The target was a ricin B lectin domain-containing protein from Suillus.

Target sequence: MSGFCGRVTNVKYYDVPLTVDDGGDEWTGIYRWDEPTQTHLMAVKNNAAADTYLAWDDDMMAGTSDREYWWNLFTTQGKMAFRVPNKPGSTEGFYTLHMEADLSIILKYQVGDPTDAQLWTVLDE

Starting nanobody, numbered sequentially along the chain: QVQLQESGGGLVQAGGSLRLSCAVSGSYSNPVYMGWYRQAPGKQREFVASITLTGLIYYRDSVKGRFTISRDNAKNTVYLQMNSLKPEDTAVYYCNARVRYSSNSTVVKRYWGQGTQVTVSS

Modelled complex:
Amino acid sequence: MSGFCGRVTNVKYYDVPLTVDDGGDEWTGIYRWDEPTQTHLMAVKNNAAADTYLAWDDDMMAGTSDREYWWNLFTTQGKMAFRVPNKPGSTEGFYTLHMEADLSIILKYQVGDPTDAQLWTVLDE
Amino acid sequence: QVQLQESGGGLVQAGGSLRLSCAVSGSYSNPVYMGWYRQAPGKQREFVASITLTGLIYYRDSVKGRFTISRDNAKNTVYLQMNSLKPEDTAVYYCNARVRYSSNSTVVKRYWGQGTQVTVSS
């Protein structure tokens, strides 16, 4: 997997892309292989807002950070999931970026493969 | 403008009860998330309880079974019923909500109340 640049949409709820109030809907994915943990990582930067990275808050909802935040990256068939392992190096359960029907985005605990509400794709430019 | 107004704090004896309320005004729609945090002097702010618009409820382990969170969507108000209060529950309690001020955002902005003091005497 390499990086990306574009709008990011949820596979299940695709009408409204990933969007920050006052920022925008254009993002850059920065891919990284992490040798110590043998994992694929991605930082997701908002292209319009300075120093704004997709992250999560202690209320278990999507938020932003003013520093790079490295998601555990899962990929399948050109789709992505952005995950936080429940323990360092875990391959079992992950808190996974999940979109609800009301368009809110949360971290939801997931065992096994991500659901369609937890998969994201880049709209071509 | 989005505003959060807390009420219901005070001084109570150990074993007693309080009910906190937080009303959200100025929002485009019902808050997608409402919750309570607390901060004791010299400590980091900590999560207490939350409730989402879809009905998911979470509690900090130390309050589970003693505290109950609920929301009234007609009033955009969240409640925290605190029973069997202990001196270690003493803190400033902050209301928190995630509220869209437009229909376009999917990473929803987080708003905080001013806090309400809860003091539990032994």
């Amino acid at each position: 997997m390499s990086g990306f640049c574009g709008r990011v949409t949820n596979v299940k709820y695709y009408d409204v892309p990933l969007t920050v109030d006052d920022g925008g809907d254009e993002w850059t994915g920065i891919y990284r292989w992490d040798e110590p943990t043998q994992t694929h990582l991605m930082a997701v930067k908002n292209n319009a807002a300075a120093d704004t990275y997709l992250a999560w808050d202690d209320d278990m909802m999507a938020g932003t950070s003013d520093r790079e935040y490295w998601w555990n990256l899962f990929t399948t068939q050109g789709k992505m999931a952005f995950r936080v392992p429940n323990k360092p190096g875990s391959t079992e359960g992950f808190y996974t970026l999940h979109m609800e029907a009301d368009l809110s985005i949360i971290l939801k605990y997931q065992v096994g493969d991500p659901t369609d509400a937890q998969l994201w794709t880049v709209l071509d430019e | 403008q989005v505003q959060l107004q807390e009420s219901g704090g005070g001084l109570v004896q150990a074993g007693g009860s309080l009910r906190l309320s937080c009303a959200v005004s100025g929002s485009y729609s019902n808050p997608v998330y409402m919750g309570w945090y607390r901060q004791a002097p010299g400590k980091q702010r900590e999560f207490v309880a939350s409730i989402t618009l879809t009905g998911l409820i979470y509690y900090r382990d130390s309050v589970k079974g003693r505290f109950t969170i609920s929301r009234d969507n007609a009033k955009n108000t969240v409640y925290l019923q605190m029973n069997s209060l202990k001196p270690e529950d003493t803190a400033v309690y902050y209301c928190n909500a995630r509220v869209r001020y437009s229909s376009n955002s999917t990473v929803v902005k987080r708003y905080w109340g001013q806090g309400t003091q809860v003091t539990v005497s032994s």

All structures and binding effects described here were computed, and would have to be confirmed by experiment.

The first mutant changed T to P at position 106, in the binder's CDR3, and its predicted binding was severely impaired. T106 had rested against target V16, M99 and I105 and hydrogen-bonded to the backbone of P17 and T19, pairing main chain to main chain with the latter. The mutant could not be placed reliably on the target. Proline lacks an amide hydrogen and restricts the backbone, so it probably disrupted this pairing.

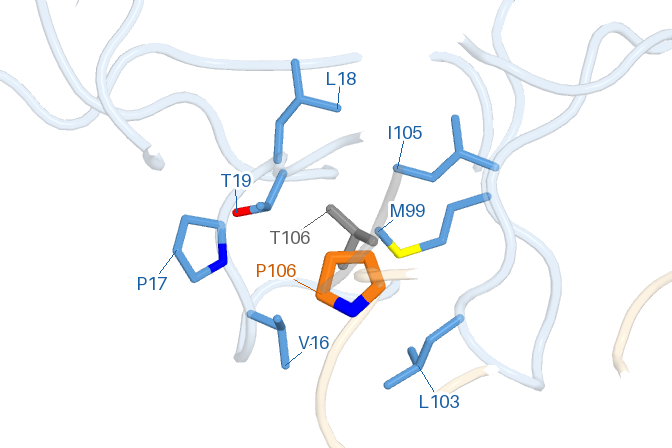
T to P at position 106 beside target V16, P17, T19, M99 and I105, with the old side chain gray, the new one orange and the target's residues blue. Only one of the repeated predictions is pictured each time, with dashes for its possible hydrogen bonds; the text counts only contacts that most of the models share.

With V to Y at position 32, in CDR1, predicted affinity fell far below that of the baseline, still the starting design. V32 had sat against target S104, whereas the mutant had no dependable binding mode. A likely reason was that the space suited a compact side chain and could not hold an aromatic ring.

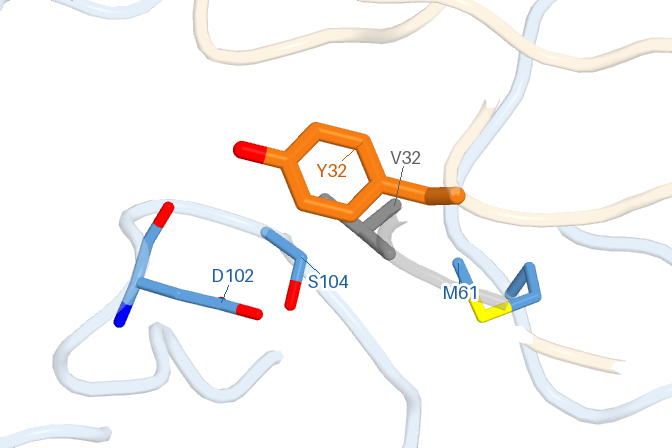
V to Y at position 32, with target M61, D102 and S104.

Substituting N to G at position 104, in CDR3, weakened predicted binding. N104 had only grazed target V16 and T19, so lost contacts hardly explained why the mutant's placement became uncertain. Glycine may have loosened the loop just ahead of binder T106.

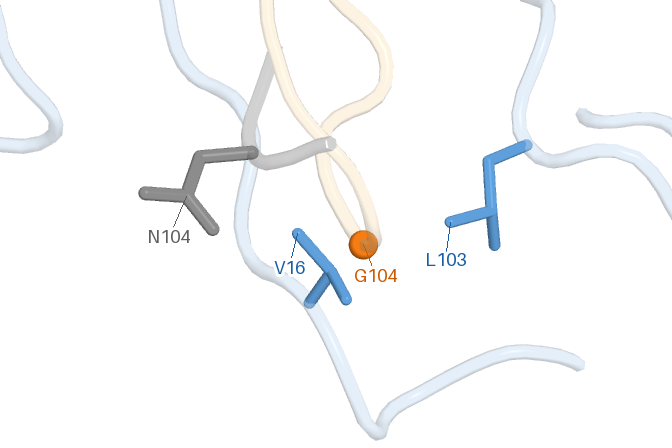
N to G at position 104, with the mutant laid onto the earlier pose near target V16 and L103.

In terms of predicted binding, the mutant with S to A at position 105 was essentially unchanged. The serine in CDR3 had hydrogen-bonded to target D21, and alanine merely lay against that residue. The backbone of binder S102 gained a hydrogen bond to D21, which may have compensated for the missing hydroxyl. The substitution was not retained.

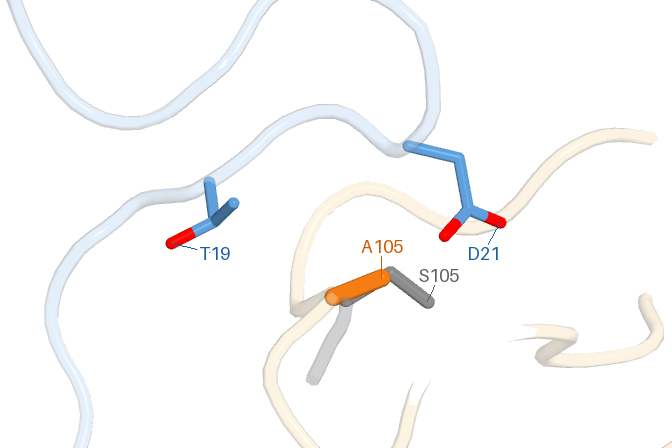
S to A at position 105, with target T19 and D21.

The next mutant carried V to L at position 108, and its predicted affinity rose above the baseline's. Neither side chain at this CDR3 position made a persistent contact with the target, so the contacts did not explain the gain, although an effect on loop conformation was conceivable. This mutant became the baseline.

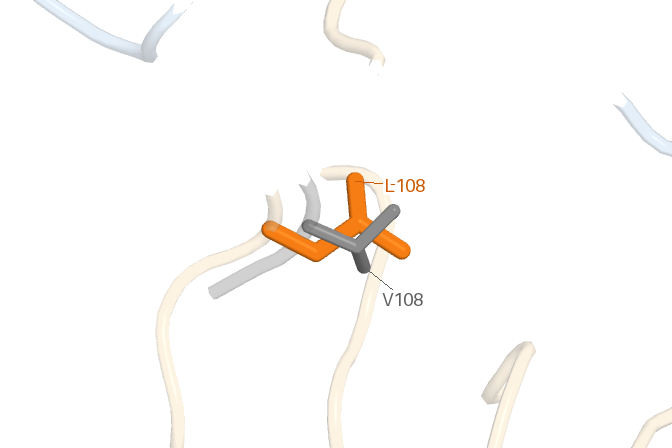
V to L at position 108, with no target residue close enough to be drawn.

Combining T to S at position 54, in CDR2, with S to R at position 102, in CDR3, had no appreciable effect on predicted binding. T54 had lain against target D102, while serine found no steady partner. Binder R102, like the serine before it, only brushed target D21, so its positive charge yielded no salt bridge. Neither substitution was kept from this mutant.

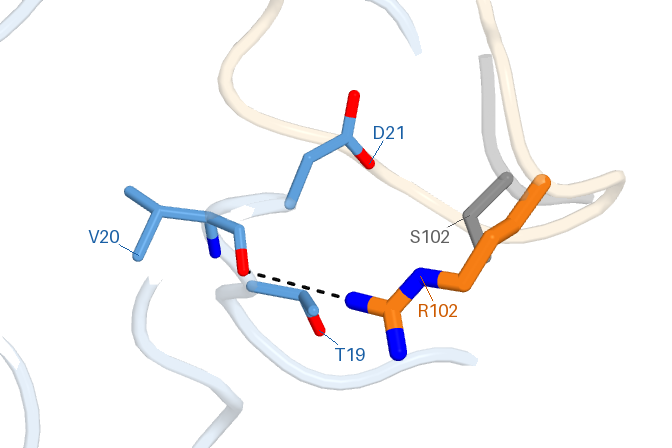
S to R at position 102, with target T19, V20 and D21.

Predicted binding improved in the mutant with Y to S at position 33, in CDR1, and T to L at position 106. Y33 had pressed against target D59 and M61, which the smaller serine scarcely reached. Binder L106 preserved the main-chain pairing with target T19 and the contacts with V16, M99 and I105, giving up the hydrogen bond to P17 but reaching L103. Leucine plausibly suited these nonpolar neighbours, and serine may have relieved crowding, but their contributions could not be separated. Both entered the baseline.

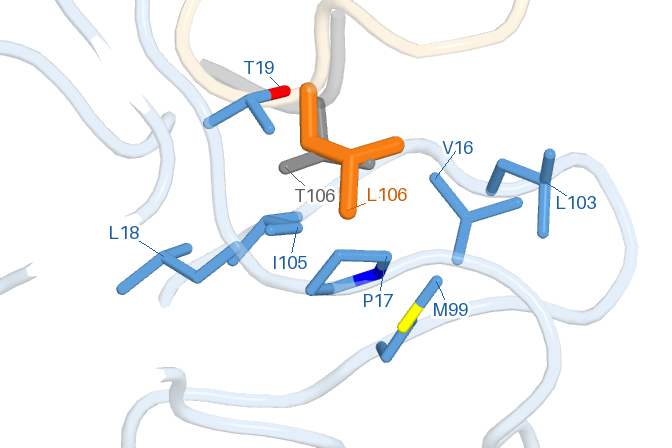
T to L at position 106, with target V16, T19, M99, L103 and I105.

When T to S at position 54 was paired with V to S at position 107, in CDR3, predicted affinity increased over the baseline. T54 had by then been only marginally in contact with target D102, and S54 formed a hydrogen bond to target E100. V107 had paired with the backbone of target T19 and lain against T19, V20 and G63; S107 instead hydrogen-bonded to target D21. Binder S105 switched from D21 to the backbone of P17 and T19, and binder L106 reached target W27.

Small hydroxyl side chains are good partners for carboxylates, and CDR3 appeared to have settled differently along the target loop. The earlier neutral mutant containing S54 hinted that position 107 mattered, but neither substitution was tested alone. Both were carried forward.

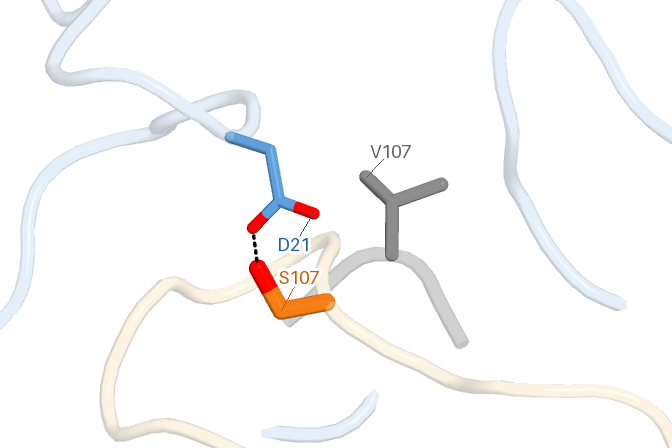
V to S at position 107 near target D21, with the old binder laid onto the new pose.

Changing Y to R at position 101, in CDR3, left predicted binding about where it was. Y101 had lain against target D21 and hydrogen-bonded to it, whereas arginine made no lasting contact despite its complementary charge. Binder S102 and N104 gained hydrogen bonds to D21, perhaps making up the loss. The baseline kept its tyrosine.

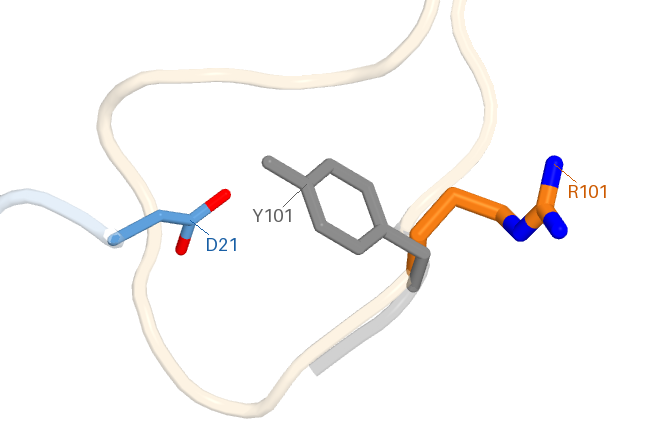
Y to R at position 101, with target D21.

Binding was predicted to be greatly impaired by L to P at position 56, in CDR2, together with S to G at position 105. L56 had contacted target I106 and K108, and proline reached only I106. Glycine lost the hydrogen bonds of S105 to the backbone of target P17 and T19, and the main-chain pairing between binder L106 and target T19 also disappeared. A shorter, more constrained residue in CDR2 or a more flexible CDR3 could each have been responsible, and both were discarded.

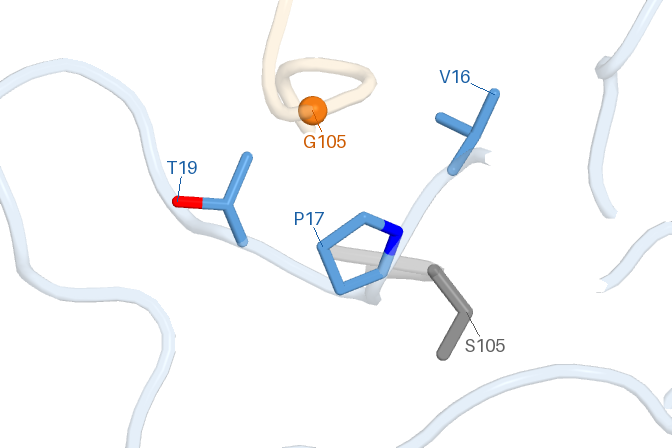
S to G at position 105 near target V16, P17 and T19, with the old binder laid onto the new pose.

For Y to K at position 101, predicted affinity roughly matched the baseline. Like arginine, lysine gave up the tyrosine's interactions with target D21 and found no regular partner. Meanwhile binder S102 hydrogen-bonded to D21, L106 reached target L54, and R110 gained a salt bridge to target D57. Position 101 thus seemed tolerant, possibly because its neighbours could satisfy D21, and the baseline stood.

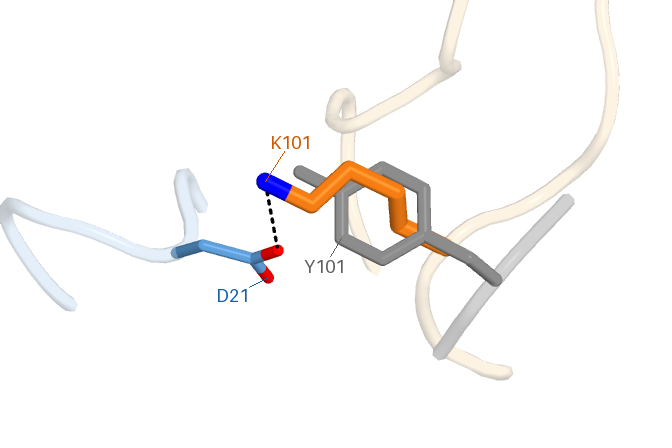
Y to K at position 101, with target D21.

R to K at position 98, in CDR3, combined with Y to R at position 101, weakened predicted binding. K98 preserved the salt bridges to target D57 and D59 but lost the arginine's contact with M61, lying against D59 instead. R101 this time formed a salt bridge with target D21. Among other shifts, binder S33 gained a hydrogen bond to target D59, L56 lost target K108, and S105 lost its bonds to the backbone of target P17 and T19.

Because R101 alone had been neutral, the lysine was the likelier cause. Charge was apparently not enough at position 98, where the longer arginine with its flat guanidinium group may have fitted better against the methionine. The pair was not adopted.

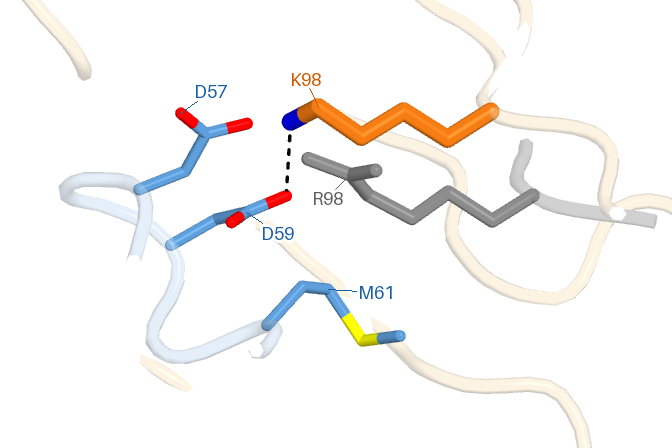
R to K at position 98, with target D57, D59 and M61.

The mutant with Y to M at position 58, in CDR2, and R to P at position 110, in CDR3, was markedly impaired in predicted binding. Y58 had rested on target M60 and hydrogen-bonded to the backbone of L107, while R110 had formed salt bridges with target D58 and D59. No trustworthy arrangement of the complex emerged. Methionine lacks the hydroxyl and proline the charge, so either substitution could have caused the decline.

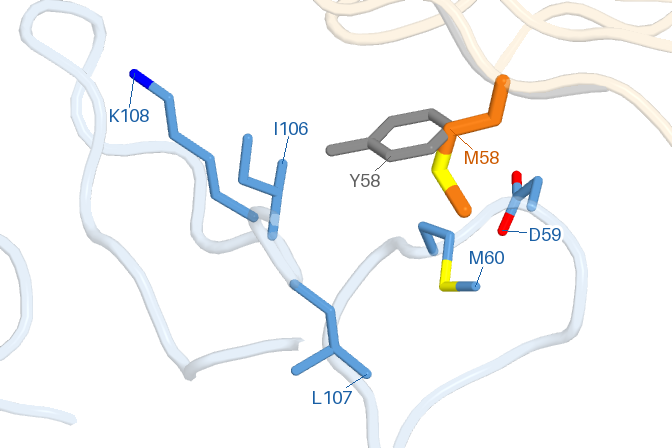
Y to M at position 58, with the mutant laid onto the earlier pose near target M60, I106, L107 and K108.

With S to Y at position 33, which restored the starting residue, predicted affinity dropped far below the baseline. S33 had sat against target M61, and the tyrosine mutant could not be positioned with any certainty. The starting design had accommodated this ring, so the interface as it now stood had probably left less room for it. Serine was retained.

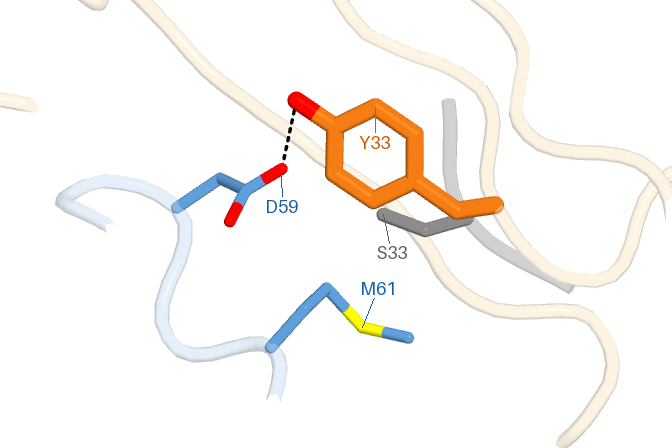
S to Y at position 33, with target D59 and M61.

Introducing T to W at position 52 and L to F at position 56, both in CDR2, sharply weakened predicted binding. T52 had lain just within reach of target M61, E100 and I106, and L56 had fitted against target I106 and K108. The model offered no convincing complex for the mutant. The larger rings may have crowded these target strands, although neither could be blamed individually.

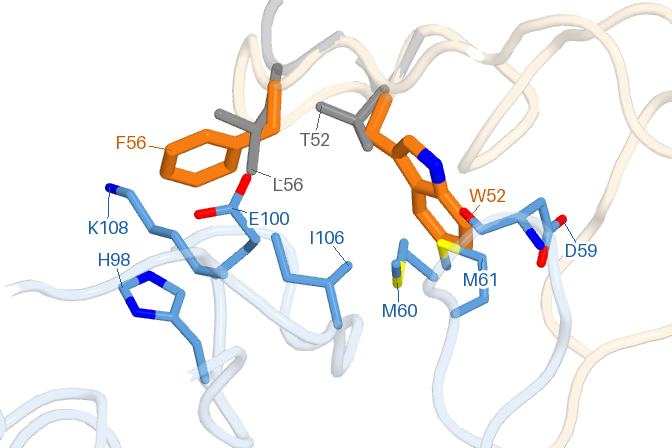
T to W at position 52 and L to F at position 56, with the mutant laid onto the earlier pose near target M61, E100, I106 and K108.

Predicted binding was also much poorer for S to F at position 33 with S to N at position 103, in CDR3. F33 contacted target D59 as well as M61, while position 103 only exchanged a glancing contact with target V16 for one with L103. In the binder's framework, Y37 and F47 both lost target D58, and Y37 hydrogen-bonded to D59 instead. Together with the tyrosine result, this suggested that a ring at position 33 disturbed the fit around the acidic loop, though a contribution from N103 could not be excluded.

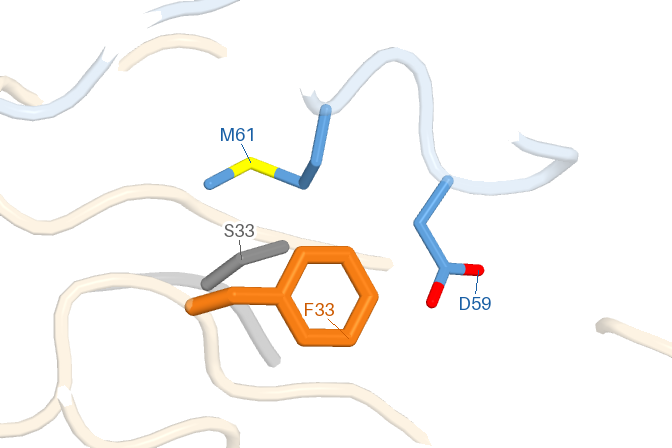
S to F at position 33, with target D59 and M61.

For R to K at position 100, in CDR3, predicted affinity was on a par with the baseline. R100 had hydrogen-bonded to the backbone of target L103, whereas lysine only skirted D102 and L103. Binder N104 gained a hydrogen bond to target D21. The arginine's bond therefore seemed dispensable or readily offset, but the substitution offered no advantage and was not kept.

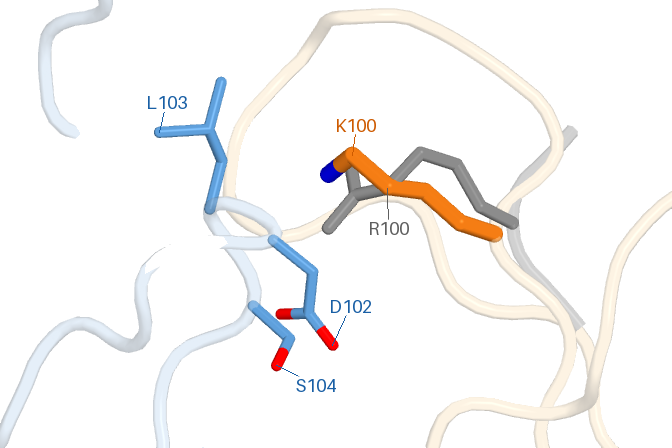
R to K at position 100, with target D102, L103 and S104.

The best design overall carried Y to S at position 33, T to S at position 54, T to L at position 106, V to S at position 107 and V to L at position 108. Its predicted binding was far better than that of the starting nanobody, and its interface was modelled with moderate confidence.

Final sequence: QVQLQESGGGLVQAGGSLRLSCAVSGSYSNPVSMGWYRQAPGKQREFVASITLSGLIYYRDSVKGRFTISRDNAKNTVYLQMNSLKPEDTAVYYCNARVRYSSNSLSLKRYWGQGTQVTVSS

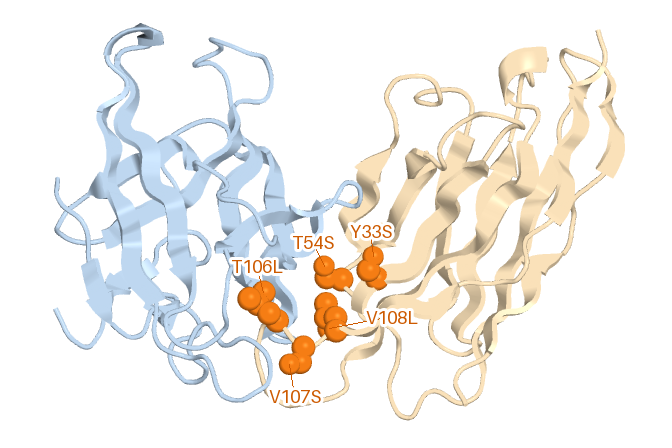
The whole final complex, with the target pale blue, the binder pale orange and the side chains that differ from the start as orange spheres.

Taken together, the predictions favored a binder that engaged both the acidic stretch at target D57 to D59 and the loop from target V16 to D21. The acidic stretch was met by binder R98 and R110, with arginine apparently preferable to lysine at position 98, and by framework Y37 and F47. At the other loop, the favored design had a leucine at position 106 that paired with the backbone of target T19 and lay against L18, W27 and A62, flanked by serines bonding to the target's backbone and to D21. In CDR2, binder S54 bonded to target E100, while L56 and Y58 covered target I106, K108 and M60, although these positions were only varied in combination. Leucine at position 108 was favored without any evident contact.

The predictions also favored small side chains at binder positions 32 and 33, facing target S104 and M61, while positions 100 and 101 tolerated change without benefit. They argued against aromatic rings at positions 32 and 33, proline at 106 and glycine at 104. Less certainly, since the substitutions came in pairs, they disfavored bulky rings at 52 and 56, proline at 56 or 110, methionine at 58 and glycine at 105.